The starting design is a helical minibinder of 63 residues, set against a histidine phosphatase family protein from an Acidobacteriota bacterium.

Target sequence: MADKIMIVRHGEKPEKDEDIHGVNPEGEHDKNELSTSGWQRSGALIRFFNPLHGQFIHPALAKPNAVFAAAPSGHIQSERSHHTVKAVAESLGLKVNLKHTKGDERKLAEEAMTTHGVVLIAWEHKSIIDLANVILGNHRSSPQKWPDSRFDLVWVLDRQLHPTSWKLTQVAQMLLPNDSPKLL

Starting design: MTKKEIREMMNAFVEEHPDLTPKQIYLSGELQAQAIAYVRAGDDEELEKVLERFEAFKERVLS

Co-folded model of the target and the binder:
């Protein structure tokens, strides 16, 4: 059983209205990739989740021993969730689990909950609510919406005992200049 | 140096250099997060080392 499950949205994406492009690993424009800010966030997540000397910026955070991300699907070829957590996973000597795609939130939650230790999940904002509700076992303990404008939060789910349940804590990342300390 | 100043300074470098690859951008982000953590911890010695690494990174990219 997992002790802690940490959920992030994928990093920043292309924004046509603002002339913000996605960039692939070769440096070419790619609508399925992170924007420049998204790559910078992904790099910052290396030390956010794997800090030197174990100095986490928030007591709810822990070093993950398993990392999951939404896999590209036939309808949506997005690499953004994968690339958001790929570098932090590599820094920990882990491979990203890509067994699940958007729509598999129940199966993903069940696998994460049965994984020992600390789990990190990168997912898309519309489906994070469904994922969290499965883990929590209700629809009341989480915020009802993850705003499209927020790339800078962590939902930390901690397993409680006596009785067994899950507690949600929100953490603001505060990694990039436009990040907000405001919780949902 | 404040956490806000670190975020602004390091992000500005990335914005000013559109030719950076995702791998180089990763490194900038990694140093930024570590610097923020050391400011929070009040660890001035380790912060200085991270800032020196960022200056070396910038020199390497600009050369």
């Amino acid at each position: 059983m997992a002790d802690k499950i940490m959920i992030v949205r994928h990093g920043e994406k292309p924004e046509k209205d603002e002339d913000i492009h996605g960039v692939n690993p070769e440096g070419e424009h790619d609508k399925n990739e992170l924007s420049t800010s998204g790559w910078q966030r992904s790099g910052a997540l290396i030390r956010f989740f794997n800090p030197l000397h174990g100095q986490f910026i928030h007591p709810a955070l822990a070093k993950p021993n398993a990392v999951f991300a939404a896999a590209p699907s036939g309808h949506i070829q997005s690499e953004r969730s994968h690339h958001t957590v790929k570098a932090v996973a590599e820094s920990l000597g882990l491979k990203v689990n890509l067994k699940h795609t958007k729509g598999d939130e129940r199966k993903l939650a069940e696998e994460a909950m049965t994984t020992h230790g600390v789990v990190l999940i990168a997912w898309e904002h519309k489906s994070i609510i469904d994922l969290a509700n499965v883990i929590l076992g209700n629809h009341r303990s989480s915020p009802q919406k993850w705003p499209d404008s927020r790339f800078d939060l962590v939902w930390v789910l901690d397993r409680q005992l006596h009785p067994t349940s899950w507690k949600l804590t929100q953490v603001a990342q505060m990694l990039l200049p436009n990040d907000s300390p405001k919780l949902l | 140096m404040t956490k806000k100043e670190i975020r602004e300074m390091m992000n500005a470098f990335v914005e000013e250099h559109p030719d950076l690859t995702p791998k180089q951008i990763y490194l900038s982000g990694e140093l930024q997060a570590q610097a923020i953590a050391y400011v929070r911890a009040g660890d001035d010695e380790e912060l200085e080392k991270v800032l020196e690494r960022f200056e070396a990174f910038k020199e390497r990219v600009l050369s």

The binder's second helix lies along the target's helical stretch from W39 to R47 and reaches the loop carrying L52 and I57. Its first helix meets target Q40 and the loop from M174 to P177. All structures and effects on binding here are computed, so they are presumably reasonable guesses but are not measurements.

Each variant is compared with the parent sequence, the best design up to that point. Edited residues always belong to the binder.

## Variant 1: Q34→D/Y38→E

Binder Q34 rests against target R47 and L52 and hydrogen-bonds to the L52 backbone, while Y38 only grazes target L52, H53 and Q55. The variant ranks far lower and is dropped. D34 forms a salt bridge with R47 and E38 a hydrogen bond with H53, but the L52 contacts disappear, as do binder I36's contact with target L175 and binder R40's bond to target F56. Two new acids may be poorly suited to this partly nonpolar patch.

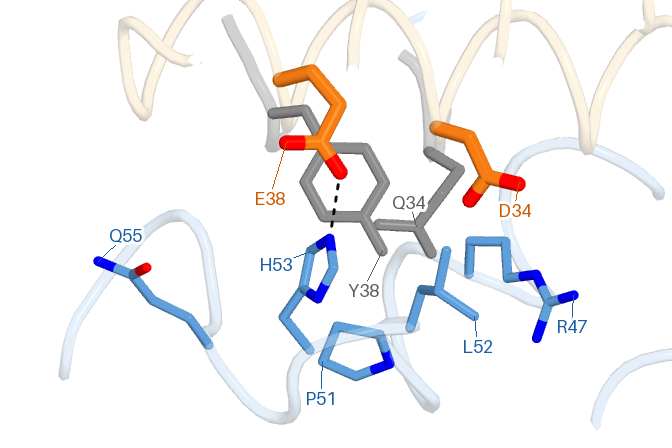
Q34→D/Y38→E beside target R47, L52, H53 and Q55, with old side chains in gray, new ones in orange and target residues in blue. Throughout, dashed lines are the polar contacts of just the one model drawn; the text counts only contacts that most of the models share.

## Variant 2: R7→K/N11→D

Binder R7 lies along target M174 to P177 and hydrogen-bonds to the M174 backbone. N11 touches target Q40 and P177. Predicted affinity is much lower, and the parent sequence stays. The variant cannot be placed reliably on the target, so there are no new contacts to interpret. A charge at position 11 may be costly to bury, though the edits are not separated.

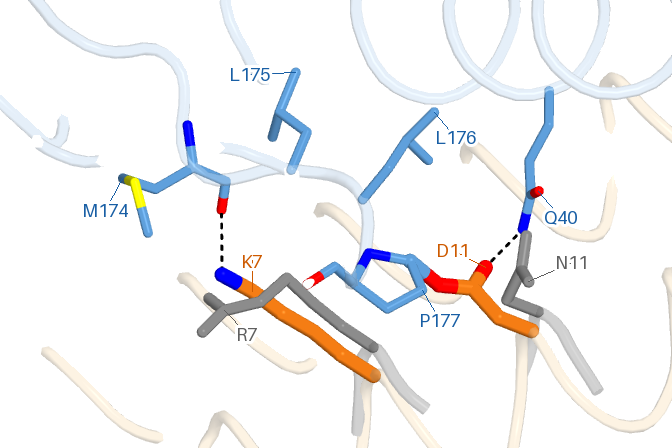
R7→K/N11→D with target Q40 and M174 to P177.

## Variant 3: A33→L/E46→M

Binder A33 sits against target A44, whereas E46, on the third helix, has no consistent partner. The calculation strongly disfavors the pair and finds no dependable binding arrangement. Alanine lets helices approach closely, so a plausible explanation is that leucine needs more room than this spot offers.

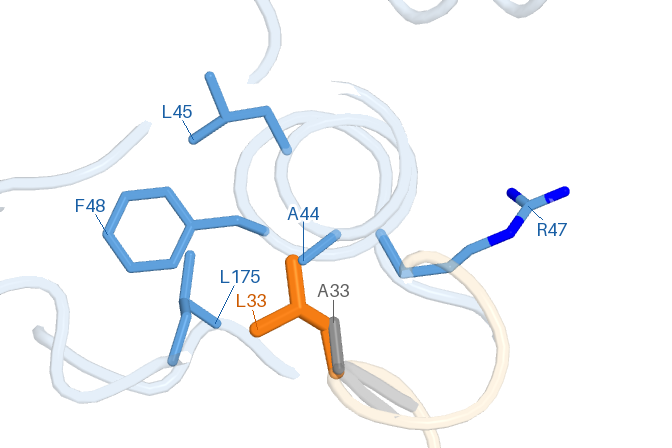
A33→L, overlaid on the parent's pose, among target A44, R47, F48 and L175.

## Variant 4: N11→Y/A33→R

In the parent sequence, N11 meets target Q40 and P177, and A33 faces target A44. This variant is expected to be a much weaker binder, and its position on the target is uncertain. Arginine could crowd A44 while bringing positive charge close to target R47, although the bulky tyrosine may also contribute.

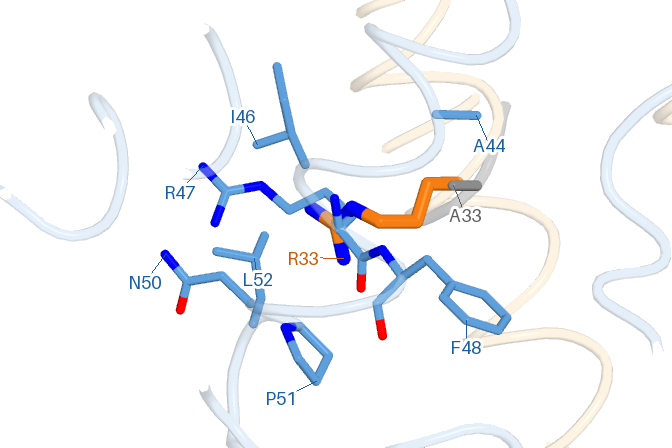
A33→R, overlaid on the parent's pose, near target A44, R47, F48 and L52.

## Variant 5: N11→H/I36→L

Binder N11 lies against target Q40 and P177, and I36 against target L175. The variant ranks higher and becomes the parent sequence. H11 keeps P177, reaches target S37 and hydrogen-bonds to Q40, which also gains a bond to the backbone of binder M10. L36 still meets L175. The added contacts suggest a better fit around histidine, but leucine's different shape could matter too.

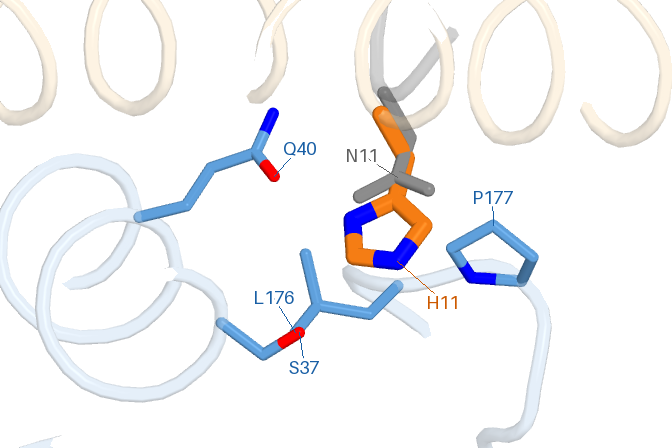
N11→H with target S37, Q40, L176 and P177.

## Variant 6: Y26→F/A33→K

Binder Y26 covers target W39, S42, G43 and A87 and hydrogen-bonds to the H83 backbone, while A33 abuts target A44. Together the edits are expected to hurt badly, and no trustworthy pose emerges. Phenylalanine lacks tyrosine's hydroxyl, but the likelier cause is lysine: this is the third enlargement of position 33 with the same result, each with a different companion edit.

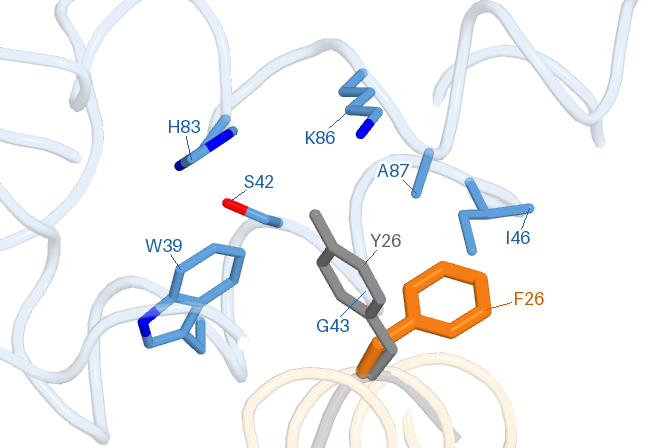
Y26→F, overlaid on the parent's pose, with target W39, S42, G43, H83 and A87.

## Variant 7: E8→Y/S28→E

Binder E8 just brushes target P177, and S28 does the same with target Q40. Predicted affinity is lower, so neither edit is kept. Y8 settles against P177 and E28 hydrogen-bonds to Q40, yet binder M10 loses its bond to Q40 and H11 loses target S37. The new contacts may come at the cost of how well the first helix sits.

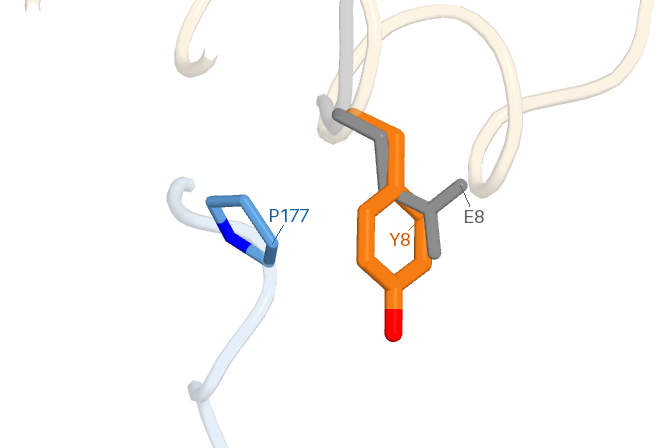
E8→Y next to target P177.

## Variant 8: P22→Y/I25→V

Binder P22 nestles against target V23, N24, P25 and W39, and binder I25 against target W39 and Q40. The ranking is about the same, and the parent sequence stands. Y22 keeps only P25 and W39, while V25 retains its partners and adds target T36. This end of the helix seems tolerant while W39 stays covered, unless the two effects simply cancel.

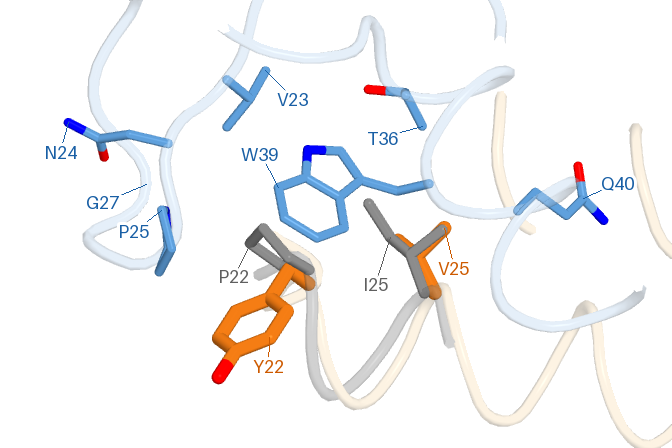
P22→Y/I25→V with target V23, P25, T36, W39 and Q40.

## Variant 9: Q34→A/L36→A

Binder Q34 leans on target R47 and L52, and L36 on target L175. The variant is heavily disfavored by the calculation. A34 hardly reaches its neighbors, and A36 has no lasting contact. Binder Y38 picks up L52, but the first helix loses contacts with target M174, Q40 and S37. Removing both side chains probably leaves the interface underfilled, particularly over the nonpolar L175.

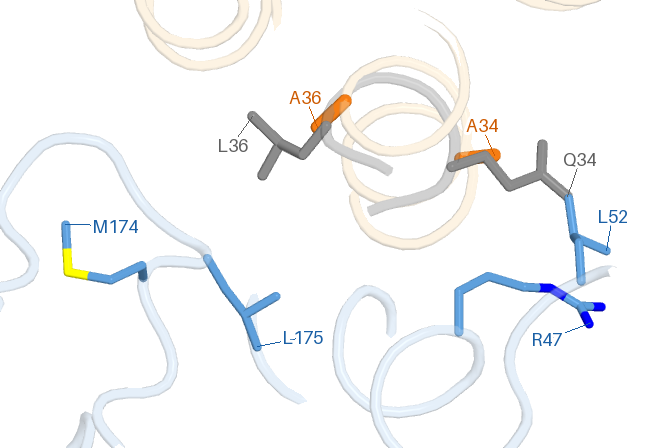
Q34→A/L36→A with target R47, L52, M174 and L175.

## Variant 10: Q32→D/R40→Q

Binder Q32 hydrogen-bonds to target Q40 and the L175 backbone. Binder R40 bonds to the backbones of target F56 and I57 and rests on I57. The calculation favors this variant, and both edits are carried forward.

D32 only skims target L175 and L176, while the binder's new Q40 keeps the bond and packing with I57. Elsewhere, binder S28 bonds to target Q40, A33 meets target R47, and Y38 meets target Q55. The edited residues lose contacts, so they offer no direct explanation, but the helix may settle more favorably overall.

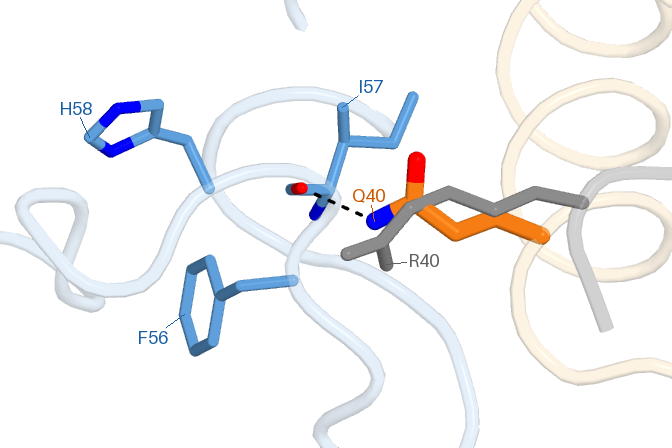
R40→Q beside target F56, I57 and H58.

## Variant 11: Y26→W/D32→E

Binder Y26 spans target W39, S42, G43 and A87 and bonds to the H83 backbone, while D32 is marginally in touch with target L175 and L176. Predicted affinity is essentially unchanged, and the edits are not kept. W26 trades the H83 bond for one to S42 and adds target K86. E32 remains peripheral, and binder M10 and S28 lose their bonds to target Q40. Gains and losses may balance.

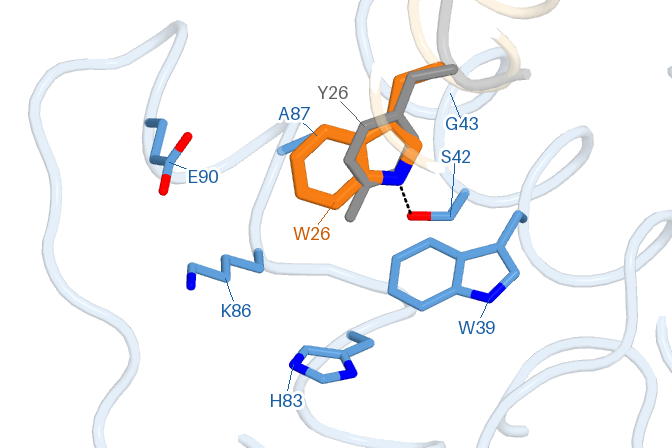
Y26→W with target W39, S42, H83, K86 and A87.

## Variant 12: Y26→M/S28→V

Binder Y26 again starts against target W39, S42, G43 and A87, bonded to H83, and S28 hydrogen-bonds to target Q40. The variant is expected to be a stronger binder and takes over as the parent sequence.

M26 keeps just W39 and G43, V28 scarcely reaches target Q40, and binder M10 and V14 lose touch with that residue. These contacts do not explain the gain. Flexible methionine may fit comfortably over the glycine, or valine may alter the binder's own packing.

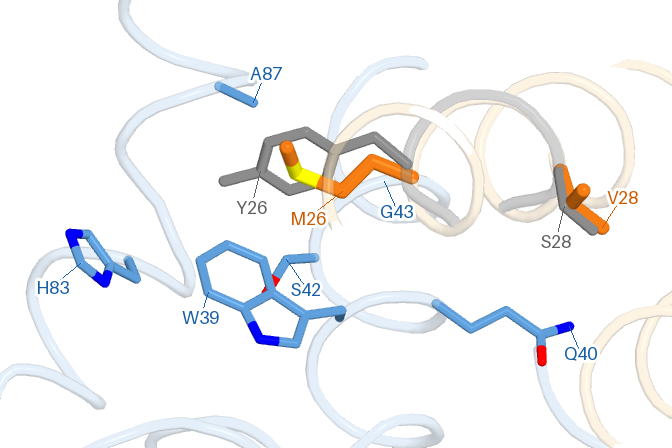
Y26→M/S28→V with target W39, Q40, G43, H83 and A87.

## Variant 13: K3→R/Q40→R

Binder K3 grazes target I57, while binder Q40 rests on I57 and bonds to its backbone. The variant ranks level with the parent sequence, which is retained. R3 finds no regular partner, and R40 makes the same contacts as glutamine. Either side chain can donate a hydrogen bond to a backbone carbonyl, so charge seems unnecessary here.

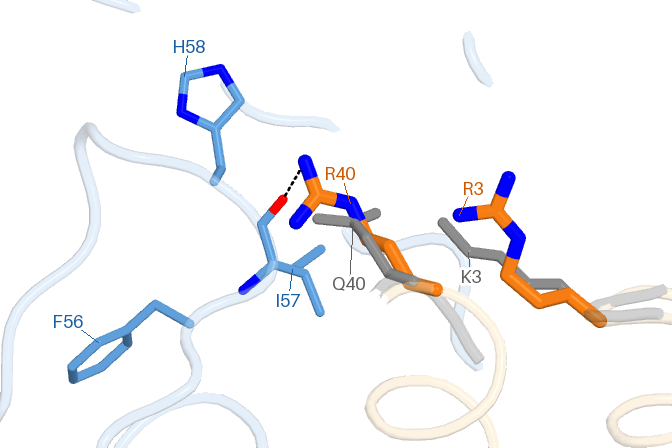
K3→R/Q40→R with target F56, I57 and H58.

## Variant 14: E30→A/Q34→S

Binder E30 lies against target I46 and R47, with a salt bridge to R47 and a backbone-to-backbone bond to G43. Q34 contacts target R47 and L52, bonding to the L52 backbone. The calculation has no clear preference, and the parent sequence stays. A30 keeps only the backbone bond, S34 makes faint contact, and binder M26 gains target A87. The salt bridge and glutamine contacts appear dispensable, perhaps because water competes for these polar groups.

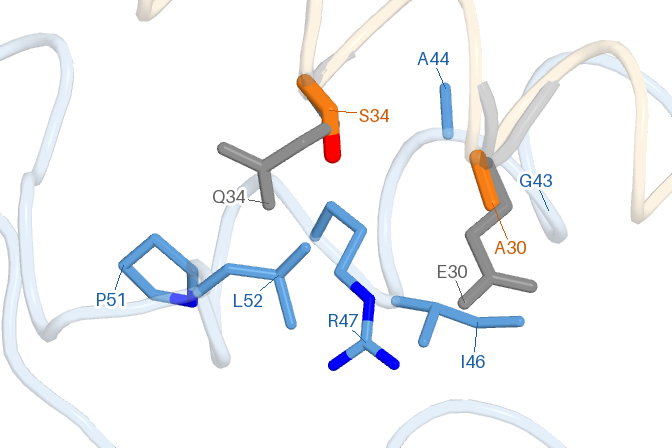
E30→A/Q34→S with target G43, I46, R47 and L52.

## Variant 15: R7→K/D32→Q

Binder R7 runs along target M174 to P177, bonded to the M174 backbone, and D32 lightly brushes target Q40 and L175. The pair is expected to make little difference and is not carried forward. K7 loses M174 but holds the rest of that stretch. Q32 regains its bonds to target Q40 and L175, and binder V14 returns to target Q40. These gains may offset a loss at position 7, or both edits may be mild.

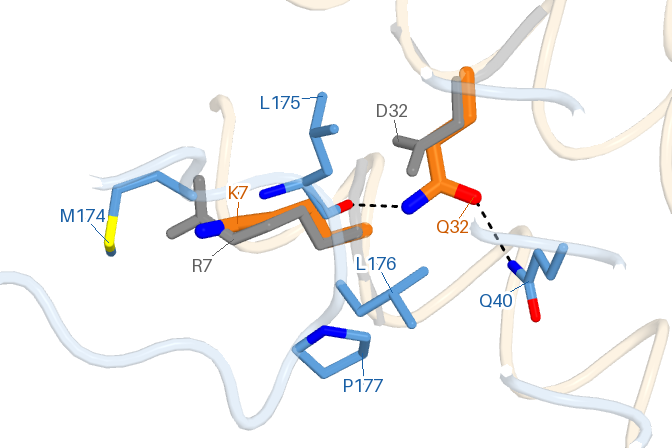
R7→K/D32→Q with target Q40 and M174 to P177.

## Variant 16: Y38→N/E46→L

Binder Y38 lies against target Q55, and E46 is only just within reach of target H53. Predicted affinity holds about steady, leaving the parent sequence in place. N38 largely lets go of Q55, while L46 meets target L52 and H53. One peripheral contact seems to replace another of similar worth.

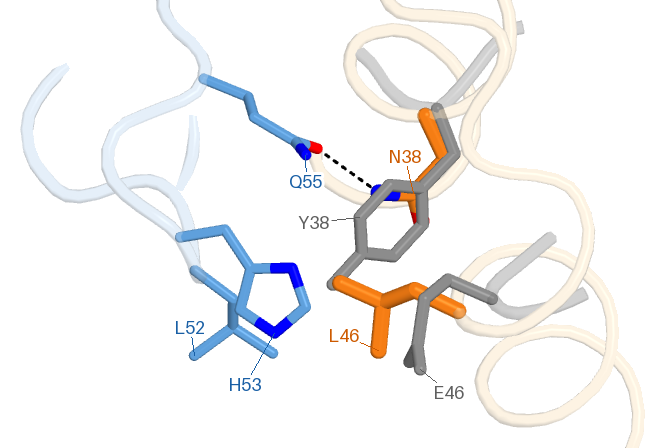
Y38→N/E46→L with target L52, H53 and Q55.

## The final design and what the target wants

The best design is variant 12, which ranks far higher than the start and has a confidently predicted interface. Relative to the start it carries N11→H/Y26→M/S28→V/Q32→D/I36→L/R40→Q.

Final design: MTKKEIREMMHAFVEEHPDLTPKQIMLVGELDAQALAYVQAGDDEELEKVLERFEAFKERVLS

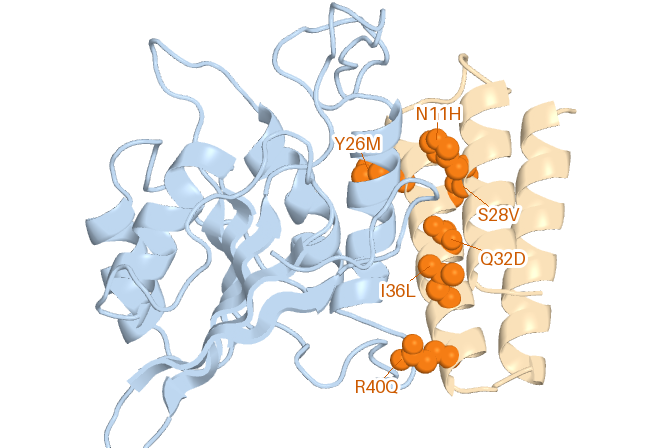
The whole final complex, with the target in pale blue, the binder in pale orange and side chains that differ from the start as orange spheres.

The predictions favor a second helix lying close to the target, with a small alanine at binder position 33 against target A44 and a substantial nonpolar residue, such as leucine, at 36 against target L175. Binder positions 22, 25 and 26 cover target W39 with largely nonpolar side chains, and methionine at 26 is favored together with valine at 28. At binder position 40, either glutamine or arginine supplies the bond to the target I57 backbone.

On the first helix, the favored designs have histidine at 11, bonding to target Q40, and a long basic residue at 7 along target L175 to P177. The polar side-chain contacts of binder positions 30, 32 and 34 appear more negotiable.

The predictions argue against enlarging position 33, trimming 34 and 36 together, or making both 34 and 38 acidic. Variants with an acid at 11 or 28, near target Q40, also rank lower. Because every edit comes paired with another, these assignments remain inferences. Overall, a close, uncrowded fit seems to count for more than an extra hydrogen bond or salt bridge.